Interviewer: What surface of the target does the binder cover?

Designer: A largely helical face of a tetratricopeptide repeat protein from an uncultured Campylobacter species, possibly one domain of a longer chain. It mixes hydrophobic patches with polar and charged side chains. Everything said here about structures and binding comes from computation, not measurement.

Interviewer: The binder is a nanobody, and both chains are numbered sequentially, without antibody numbering.

The target is: MYYKGIAGIEQNYKEAARLLKVTCDIGDPMACNNLGIMYNNGYGVKKDITKAVSCYKYACNKNNWRGCSSLGAYNIALGNKNTAVKYYKKACELGKNDSEAQNPSNKDFWQLTCELYKKLK

The starting nanobody is: QVQLQESGGGLVQAGGSLRLSCAASGSIGPIVAMGWYRQAPGKQRELVAVIIAGEKLYADSVKGRFTISRDNAKNTVYLQMDSLRPEDTAVYYCNALVEGVPARVYWGQGTQVTVSS

A model of the two together, with the target as the first chain:
């Protein structure tokens, strides 16, 4: 997704959010995590942290490693270190055998997730 | 696209101090975490310090000597390195986890720190 200015970028975000809502509603955990990011930042939707967290929880409960990592970061921000450790542990373990996590373009993020678990526990 | 630029490296005698800076620029989504890593010759790149939501985490080898800090307004992370030792000699890299669809880690190009005995 590319930033260019207001009208074109906003229309692209609105369409992406619409498609992510449909795909998340069908139960795709990656789409739910991505929809959570859209709500967390107000990309194509009104910013809504409660909806973002609900999306991340669904994704993590369906064993999406990115959803669990997102919940880890959210709990650090709330000062809930023990809860964050639980989510980072799950994210690190899930990504170990996950082809998306092990893709070279994503592996740095998965590795950071594992480092956060190790240092916070 | 996010760009990270390190500065502050150089040659310093053992026991000395250096302060590294890393500024993030470009099309920046929210930065979830910023960190410092180092790679000595013949070794794997290793975590030195990371800051996430105000929480500061350190490698055991640098605790008490190094301090990470972040200026959110400037999207800049710092590493204050005190009581430097020859074994701290490495290329130091900063990185940032930037939220997006998808979230990604971005790396700087690195800055050399050389600690002479």
């Amino acid at each position: 997704m590319y930033y260019k200015g207001i009208a074109g970028i906003e229309q692209n975000y609105k369409e992406a959010a619409r498609l992510l809502k449909v795909t998340c509603d069908i139960g795709d955990p990656m789409a739910c995590n991505n929809l959570g990011i859209m709500y967390n930042n107000g990309y194509g939707v009104k910013k809504d942290i409660t909806k973002a967290v609900s999306c991340y929880k669904y994704a993590c409960n369906k064993n999406n490693w990115r959803g669990c990592s997102s919940l880890g970061a959210y709990n650090i921000a709330l000062g809930n270190k023990n809860t964050a450790v639980k989510y980072y542990k799950k994210a690190c373990e899930l990504g170990k055998n996950d082809s998306e996590a092990q893709n070279p373009s994503n592996k740095d993020f998965w590795q950071l997730t594992c480092e956060l678990y190790k240092k916070l526990k | 696209q996010v760009q990270l630029q390190e500065s502050g490296g150089g040659l310093v005698q053992a026991g000395g101090s250096l302060r590294l800076s890393c500024a993030a620029s470009g099309s920046i989504g929210p930065i979830v975490a910023m960190g410092w890593y180092r790679q000595a010759p013949g070794k794997q790149r290793e975590l030195v310090a990371v800051i996430i939501a105000g929480e500061k985490l350190y490698a055991d080898s640098v605790k008490g000597r190094f301090t990470i800090s972040r200026d959110n307004a400037k999207n800049t992370v710092y590493l204050q390195m005190d009581s430097l030792r020859p074994e701290d000699t490495a290329v130091y890299y900063c990185n940032a986890l930037v939220e997006g669809v998808p979230a990604r880690v971005y790396w700087g190009q690195g800055t050399q720190v050389t600690v002479s005995s």

How do they meet?

Designer: The nanobody's CDR2 loop lies against target Ala73, Ile76, Ala77, Leu116, Lys119 and Leu120. CDR3 stretches from target Asn34, Ile37, Asn40 and Asn41 past Arg66 to Asp108, Phe109 and Leu112. CDR1 and the framework contribute at the edges.

Interviewer: What happens with V105L, in CDR3?

Designer: Predicted affinity increases. Binder Val105 rests against target Asp108 and Phe109, and leucine keeps both while reaching Leu112. Its extra length probably fills this hydrophobic patch better, although binder Val50 and Ala103 lose some packing. This becomes the best design so far.

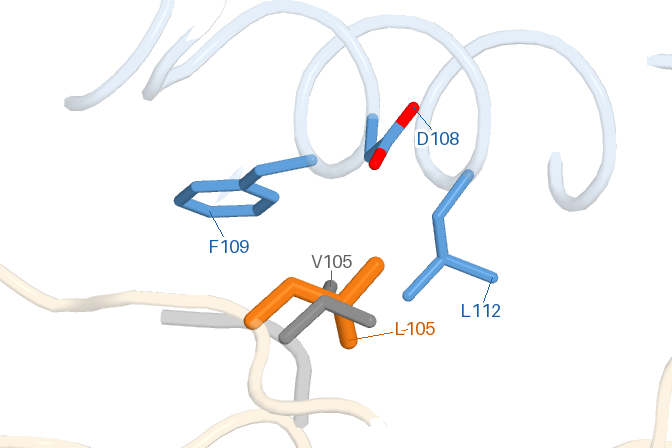
V105L beside target Asp108, Phe109 and Leu112, with the old side chain gray, the new one orange and target residues blue. The close-ups each come from a single predicted structure, whose polar contacts are dashed; the discussion ignores those that don't recur across predictions.

Interviewer: And V50P, in CDR2?

Designer: Predicted affinity decreases sharply. Valine grazes target Leu112 and Leu116, proline only Leu116. Binder Tyr58 and Asp60 gain polar contacts with target Lys119, but Leu47, Ile52 and Glu55 all lose contacts. Proline lacks a backbone amide hydrogen and may distort the strand supporting the loop.

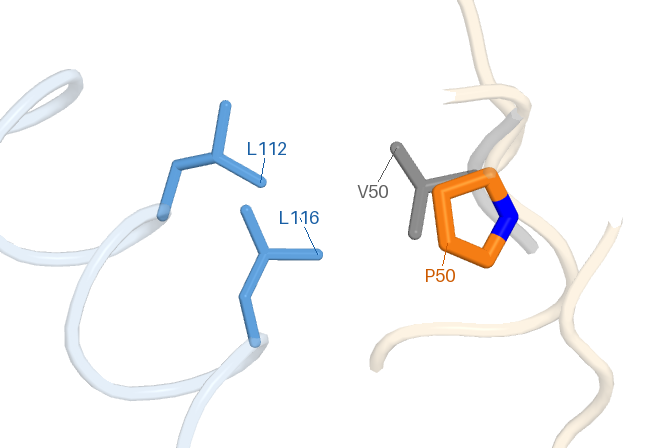
V50P with target Leu112 and Leu116.

Interviewer: What about I28V, in CDR1?

Designer: Predicted affinity is essentially unchanged. Neither side chain has a lasting contact with the target, so trimming a carbon probably matters little. Isoleucine stays.

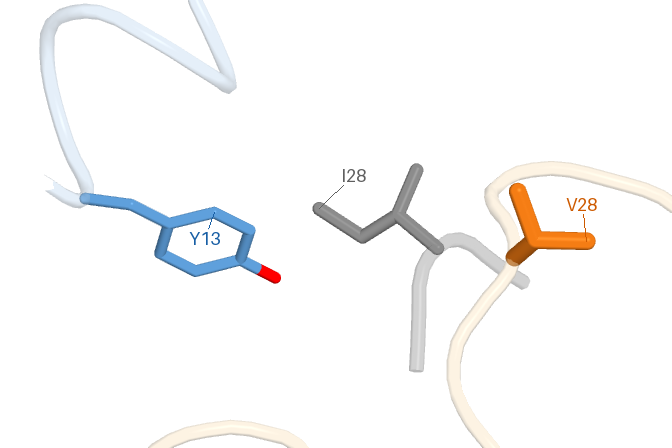
I28V with target Tyr13.

Interviewer: And I28N at the same position?

Designer: Again, predicted affinity holds about level. Asn28 gains a backbone hydrogen bond to target Tyr43, while binder Leu97 loses touch with target Leu112. The position seems tolerant, and the edit is not kept.

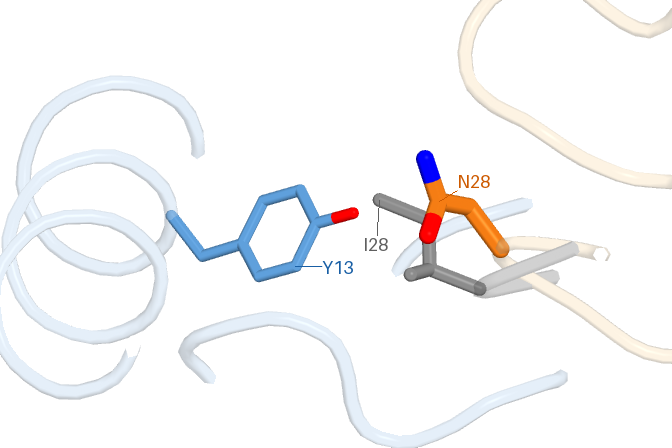
I28N with target Tyr13.

Interviewer: What does E55D do in CDR2?

Designer: It brings a large decrease in predicted affinity. Binder Glu55 lies along target Lys81 and forms a salt bridge with it. Aspartate keeps the bridge but loses the packing, the binder shifts, and its Ile52 leaves target Ala73. Pairing charges through a shorter side chain may pull the loop out of place.

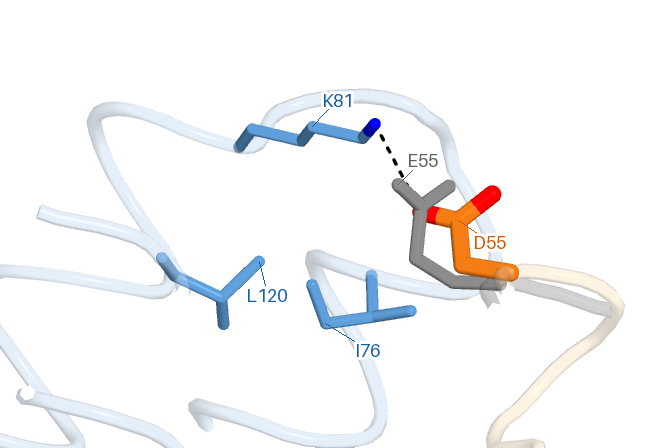
E55D with target Ile76, Lys81 and Leu120.

Interviewer: How does I52E fare, also in CDR2?

Designer: Predicted affinity stays about the same. Isoleucine's contacts with target Ala73 and Leu116 give way to glutamate lying against Ile76 and hydrogen bonding to Tyr88, and binder Ala103 regains target Phe109. These gains plausibly offset the loss. Isoleucine is retained.

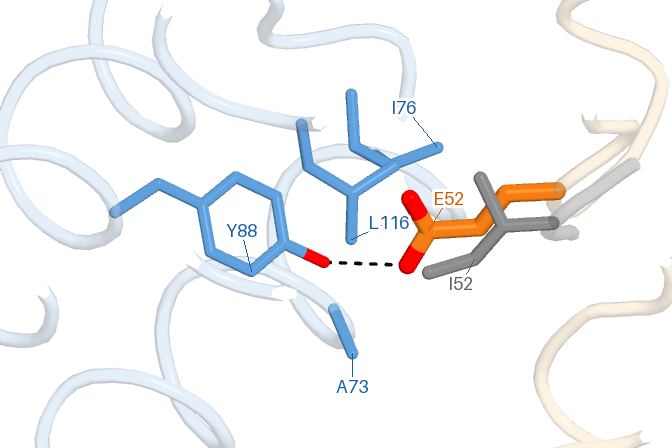
I52E with target Ala73, Ile76, Tyr88 and Leu116.

Interviewer: And I52D?

Designer: Predicted affinity decreases steeply, and the complex cannot be modelled with confidence. Aspartate may be too short to reach target Tyr88 as glutamate does, leaving an unsatisfied charge where isoleucine meets Ala73 and Leu116. That remains conjecture.

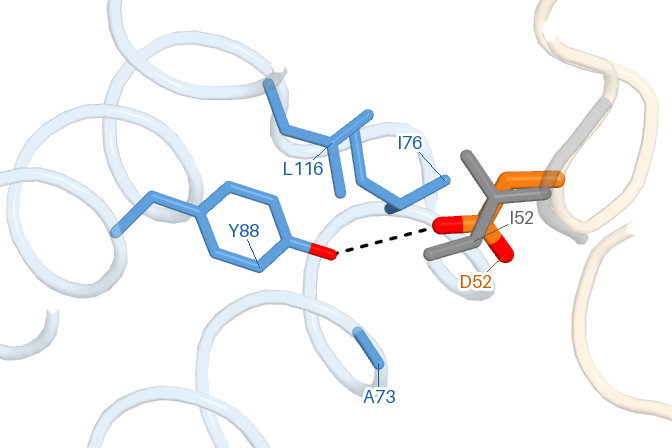
I52D with target Ala73, Ile76, Tyr88 and Leu116.

Interviewer: What comes of L57F, further along CDR2?

Designer: A large decrease in predicted affinity. Phenylalanine keeps leucine's contacts with target Lys119 and Leu120 and adds Leu116, while binder Tyr58 gains a backbone hydrogen bond to Lys119. But binder Leu47 loses Lys119, Glu55 loses its salt bridge, and Leu97 loses target Leu112. The ring seems to fit at its neighbors' expense.

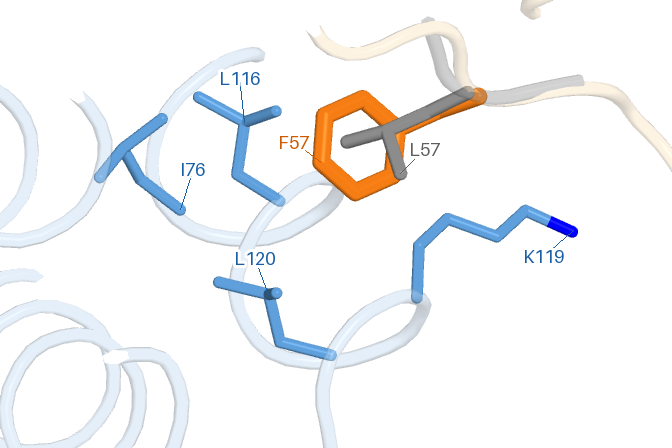
L57F with target Ile76, Leu116, Lys119 and Leu120.

Interviewer: What about L97A, in CDR3?

Designer: Predicted affinity decreases greatly. Leucine spans target Phe109 and Leu112, whereas alanine reaches only Phe109. Binder Ala103 picks up Phe109, but Ile52 loses target Ala73. The small methyl group probably leaves a gap over the hydrophobic patch.

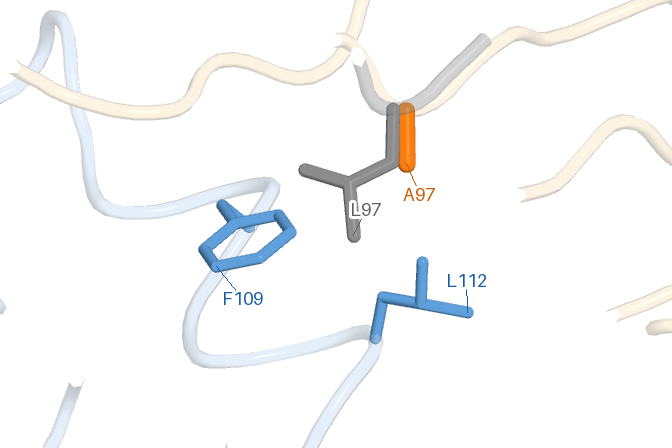
L97A with target Phe109 and Leu112.

Interviewer: And L105F?

Designer: This variant shows a steep decrease in predicted affinity. Phenylalanine meets target Asp108, Phe109 and Leu112 just as leucine does, and binder Ile52 loses target Ala73. The contacts hardly explain so large an effect, though a rigid ring may fit less well.

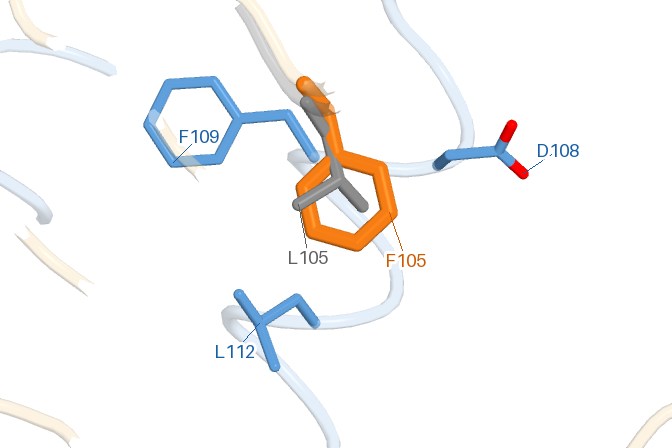
L105F with target Asp108, Phe109 and Leu112.

Interviewer: How about L97F?

Designer: Predicted affinity decreases sharply, with no reliable placement of the binder. The ring may be too bulky for leucine's spot against target Phe109 and Leu112. Taken with the alanine variant, this suggests a narrow size preference.

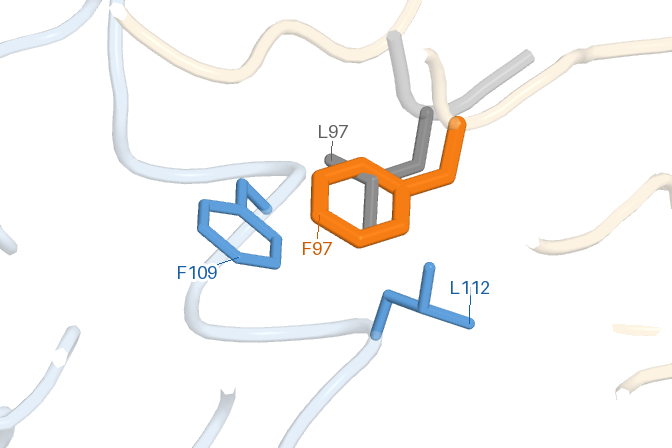
L97F with target Phe109 and Leu112.

Interviewer: What does E55V do?

Designer: Predicted affinity increases. Binder position 55 gives up its packing and salt bridge with target Lys81 and settles against Ile76, while binder Val50 regains target Leu116. An exposed salt bridge often contributes little, and a compact hydrophobic group probably seats CDR2 better. The best design so far now carries V105L/E55V.

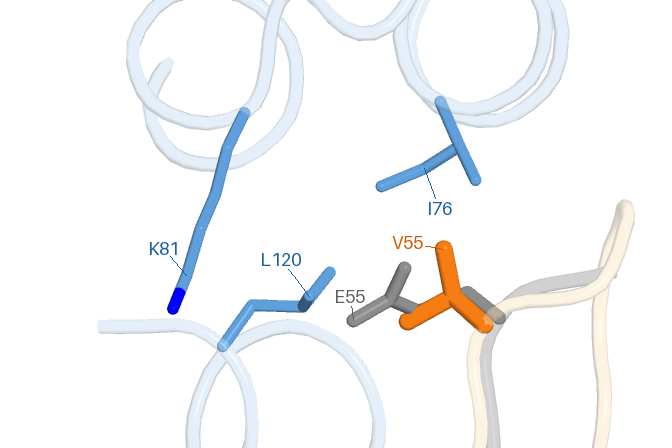
E55V with target Ile76, Lys81 and Leu120.

Interviewer: And P102E, in CDR3?

Designer: Here predicted affinity decreases. Proline only brushes target Asn34 and Arg66, and glutamate brushes those and Ile37 without forming a salt bridge. Neighboring binder Val101 trades target Asn34, Ile37 and Tyr43 for Tyr13. Proline's rigidity probably helps keep that valine in position.

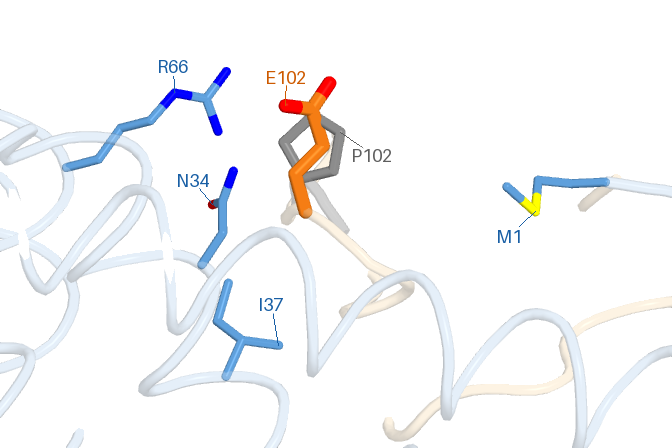
P102E with target Met1, Asn34, Ile37 and Arg66.

Interviewer: What happens with L105W?

Designer: Predicted affinity decreases heavily, and no trustworthy arrangement of the complex emerges. Tryptophan is presumably too large for leucine's place among target Asp108, Phe109 and Leu112, consistent with the phenylalanine result.

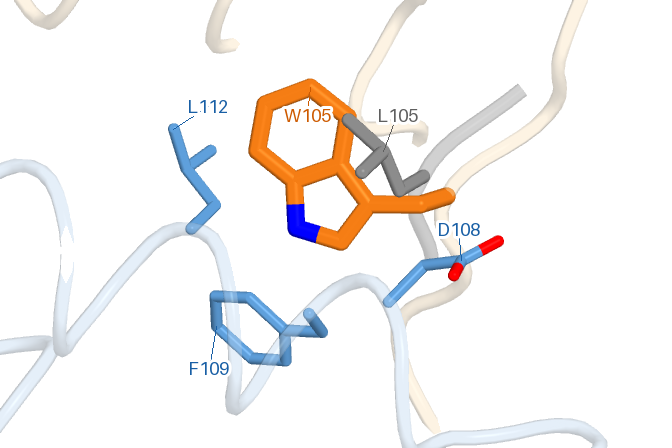
L105W with target Asp108, Phe109 and Leu112.

Interviewer: What about A103F, in CDR3?

Designer: The decrease in predicted affinity is large. The ring reaches target Ile37 and Phe109, but alanine's backbone hydrogen bond to Arg66 disappears. So do the contacts of binder Val50 with target Leu116, Ile52 with Ala73, and Glu99 with Tyr43. A small residue probably lets the backbone lie close to the target.

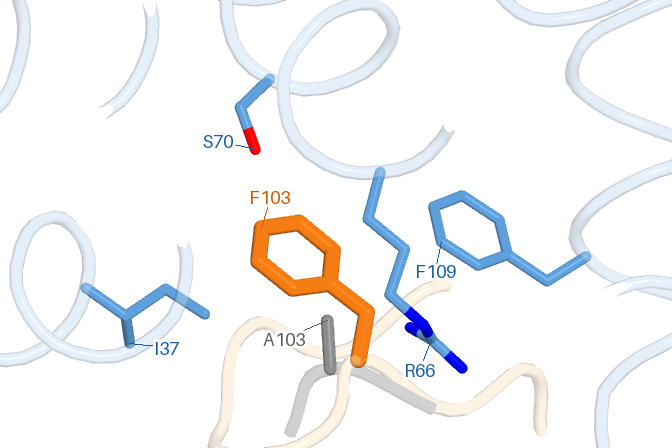
A103F with target Ile37, Arg66, Ser70 and Phe109.

Interviewer: And G100R, in the same loop?

Designer: There is no appreciable change in predicted affinity. Glycine and arginine alike only skim target Ile37, so the long side chain probably points into solvent. Glycine stays.

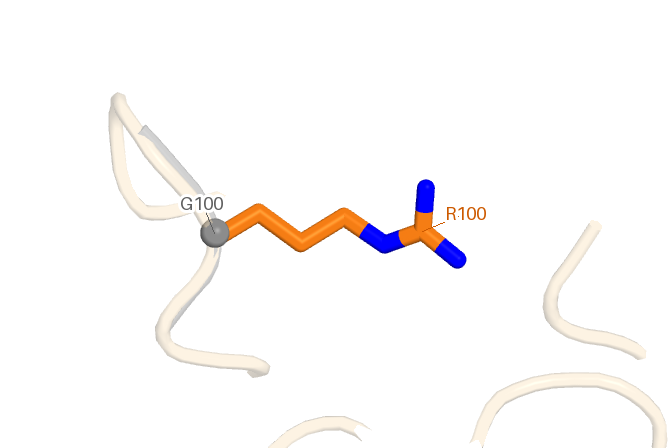
G100R, with no target residue near enough to be drawn.

Interviewer: How does I52L turn out?

Designer: Predicted affinity decreases sharply. Isoleucine nestles among target Ala73, Ile76 and Leu116, but leucine meets Phe109 instead as the binder shifts. Binder Val50 loses target Leu116, and Leu97 loses Leu112. These isomers branch at different carbons, so shape appears to matter more than hydrophobicity alone.

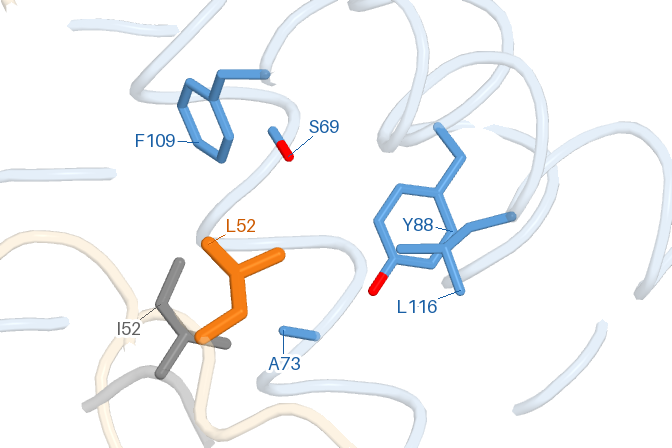
I52L, with the old binder overlaid on the new pose, beside target Ser69, Ala73, Tyr88, Phe109 and Leu116.

Interviewer: And V55F?

Designer: Predicted affinity decreases. Phenylalanine touches target Ile76 as valine does, but binder Ile52 loses target Ala73. The added bulk finds no new partner and may nudge the loop away.

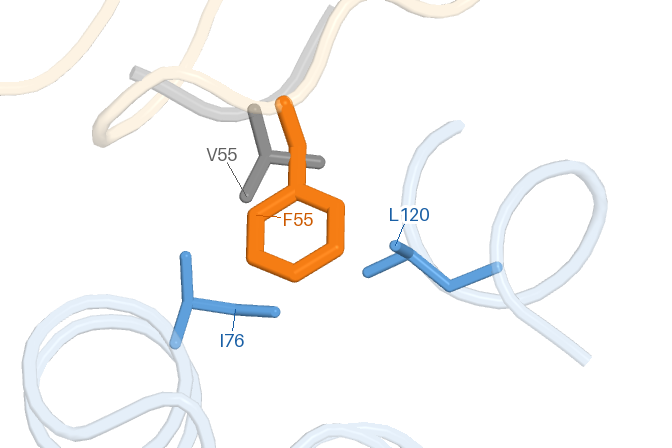
V55F with target Ile76 and Leu120.

Interviewer: What does L105K do?

Designer: It causes a large decrease in predicted affinity. Lysine forms a salt bridge with target Asp108 and a hydrogen bond to the backbone of target Ser105, but gives up Phe109 and Leu112. The binder moves, making new contacts through Ile52 and Val55 while Leu47 and Val50 lose theirs. The polar gains apparently cannot replace leucine's hydrophobic fit.

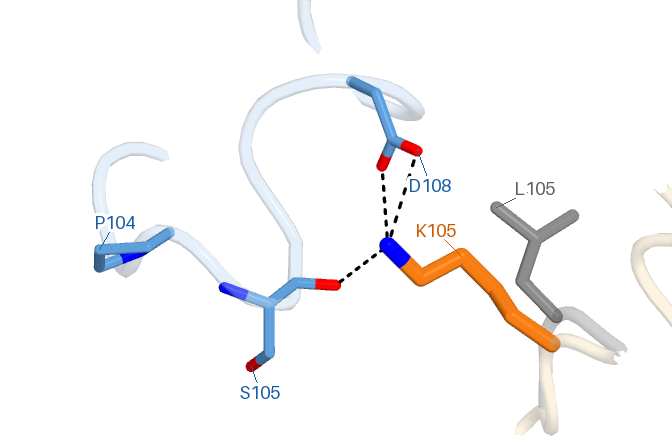
L105K, with the old binder overlaid on the new pose, beside target Pro104, Ser105 and Asp108.

Interviewer: Which design is best overall?

Designer: V105L/E55V. Its predicted affinity is far higher than the starting nanobody's, and its interface is modelled confidently.

Its sequence is: QVQLQESGGGLVQAGGSLRLSCAASGSIGPIVAMGWYRQAPGKQRELVAVIIAGVKLYADSVKGRFTISRDNAKNTVYLQMDSLRPEDTAVYYCNALVEGVPARLYWGQGTQVTVSS

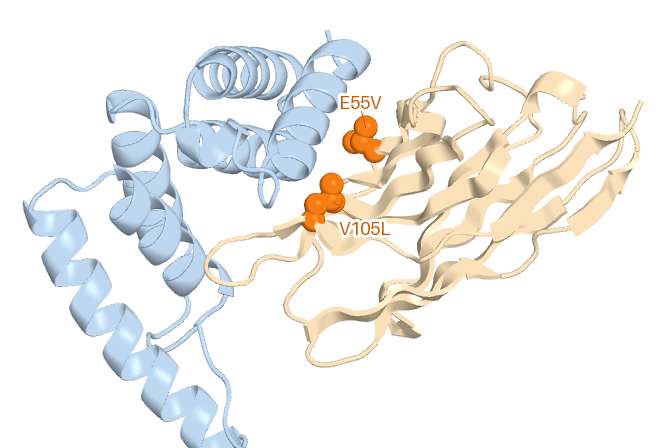
The final complex, with the target pale blue, the binder pale orange and the side chains that differ from the start as orange spheres.

Interviewer: So what does this target want from a binder?

Designer: The predictions favor closely fitted aliphatic side chains on its hydrophobic patches. Binder Leu97 and Leu105 cover target Phe109 and Leu112. Binder Val50, Ile52, Ala53, Val55 and Leu57 cover the stretch from target Ala73 and Ile76 to Leu116 and Leu120. Glutamate is a comparable option at position 52, where it reaches target Tyr88.

Around these, the modelled hydrogen bonds run from binder Glu99 to target Asn40, Asn41 and Tyr43, from binder Trp107 to target Asp108, and from the backbone of binder Ala103 to target Arg66. Of these positions only 103 is varied, and alanine is preferred. Proline is favored at binder position 102, while 28 and 100 look permissive.

The predictions argue against aromatic rings at binder positions 55, 57, 97, 103 and 105, proline at 50, leucine or aspartate at 52, and alanine at 97. They also disfavor relying on salt bridges at 55 or 105, where a well-sized hydrophobic side chain does better.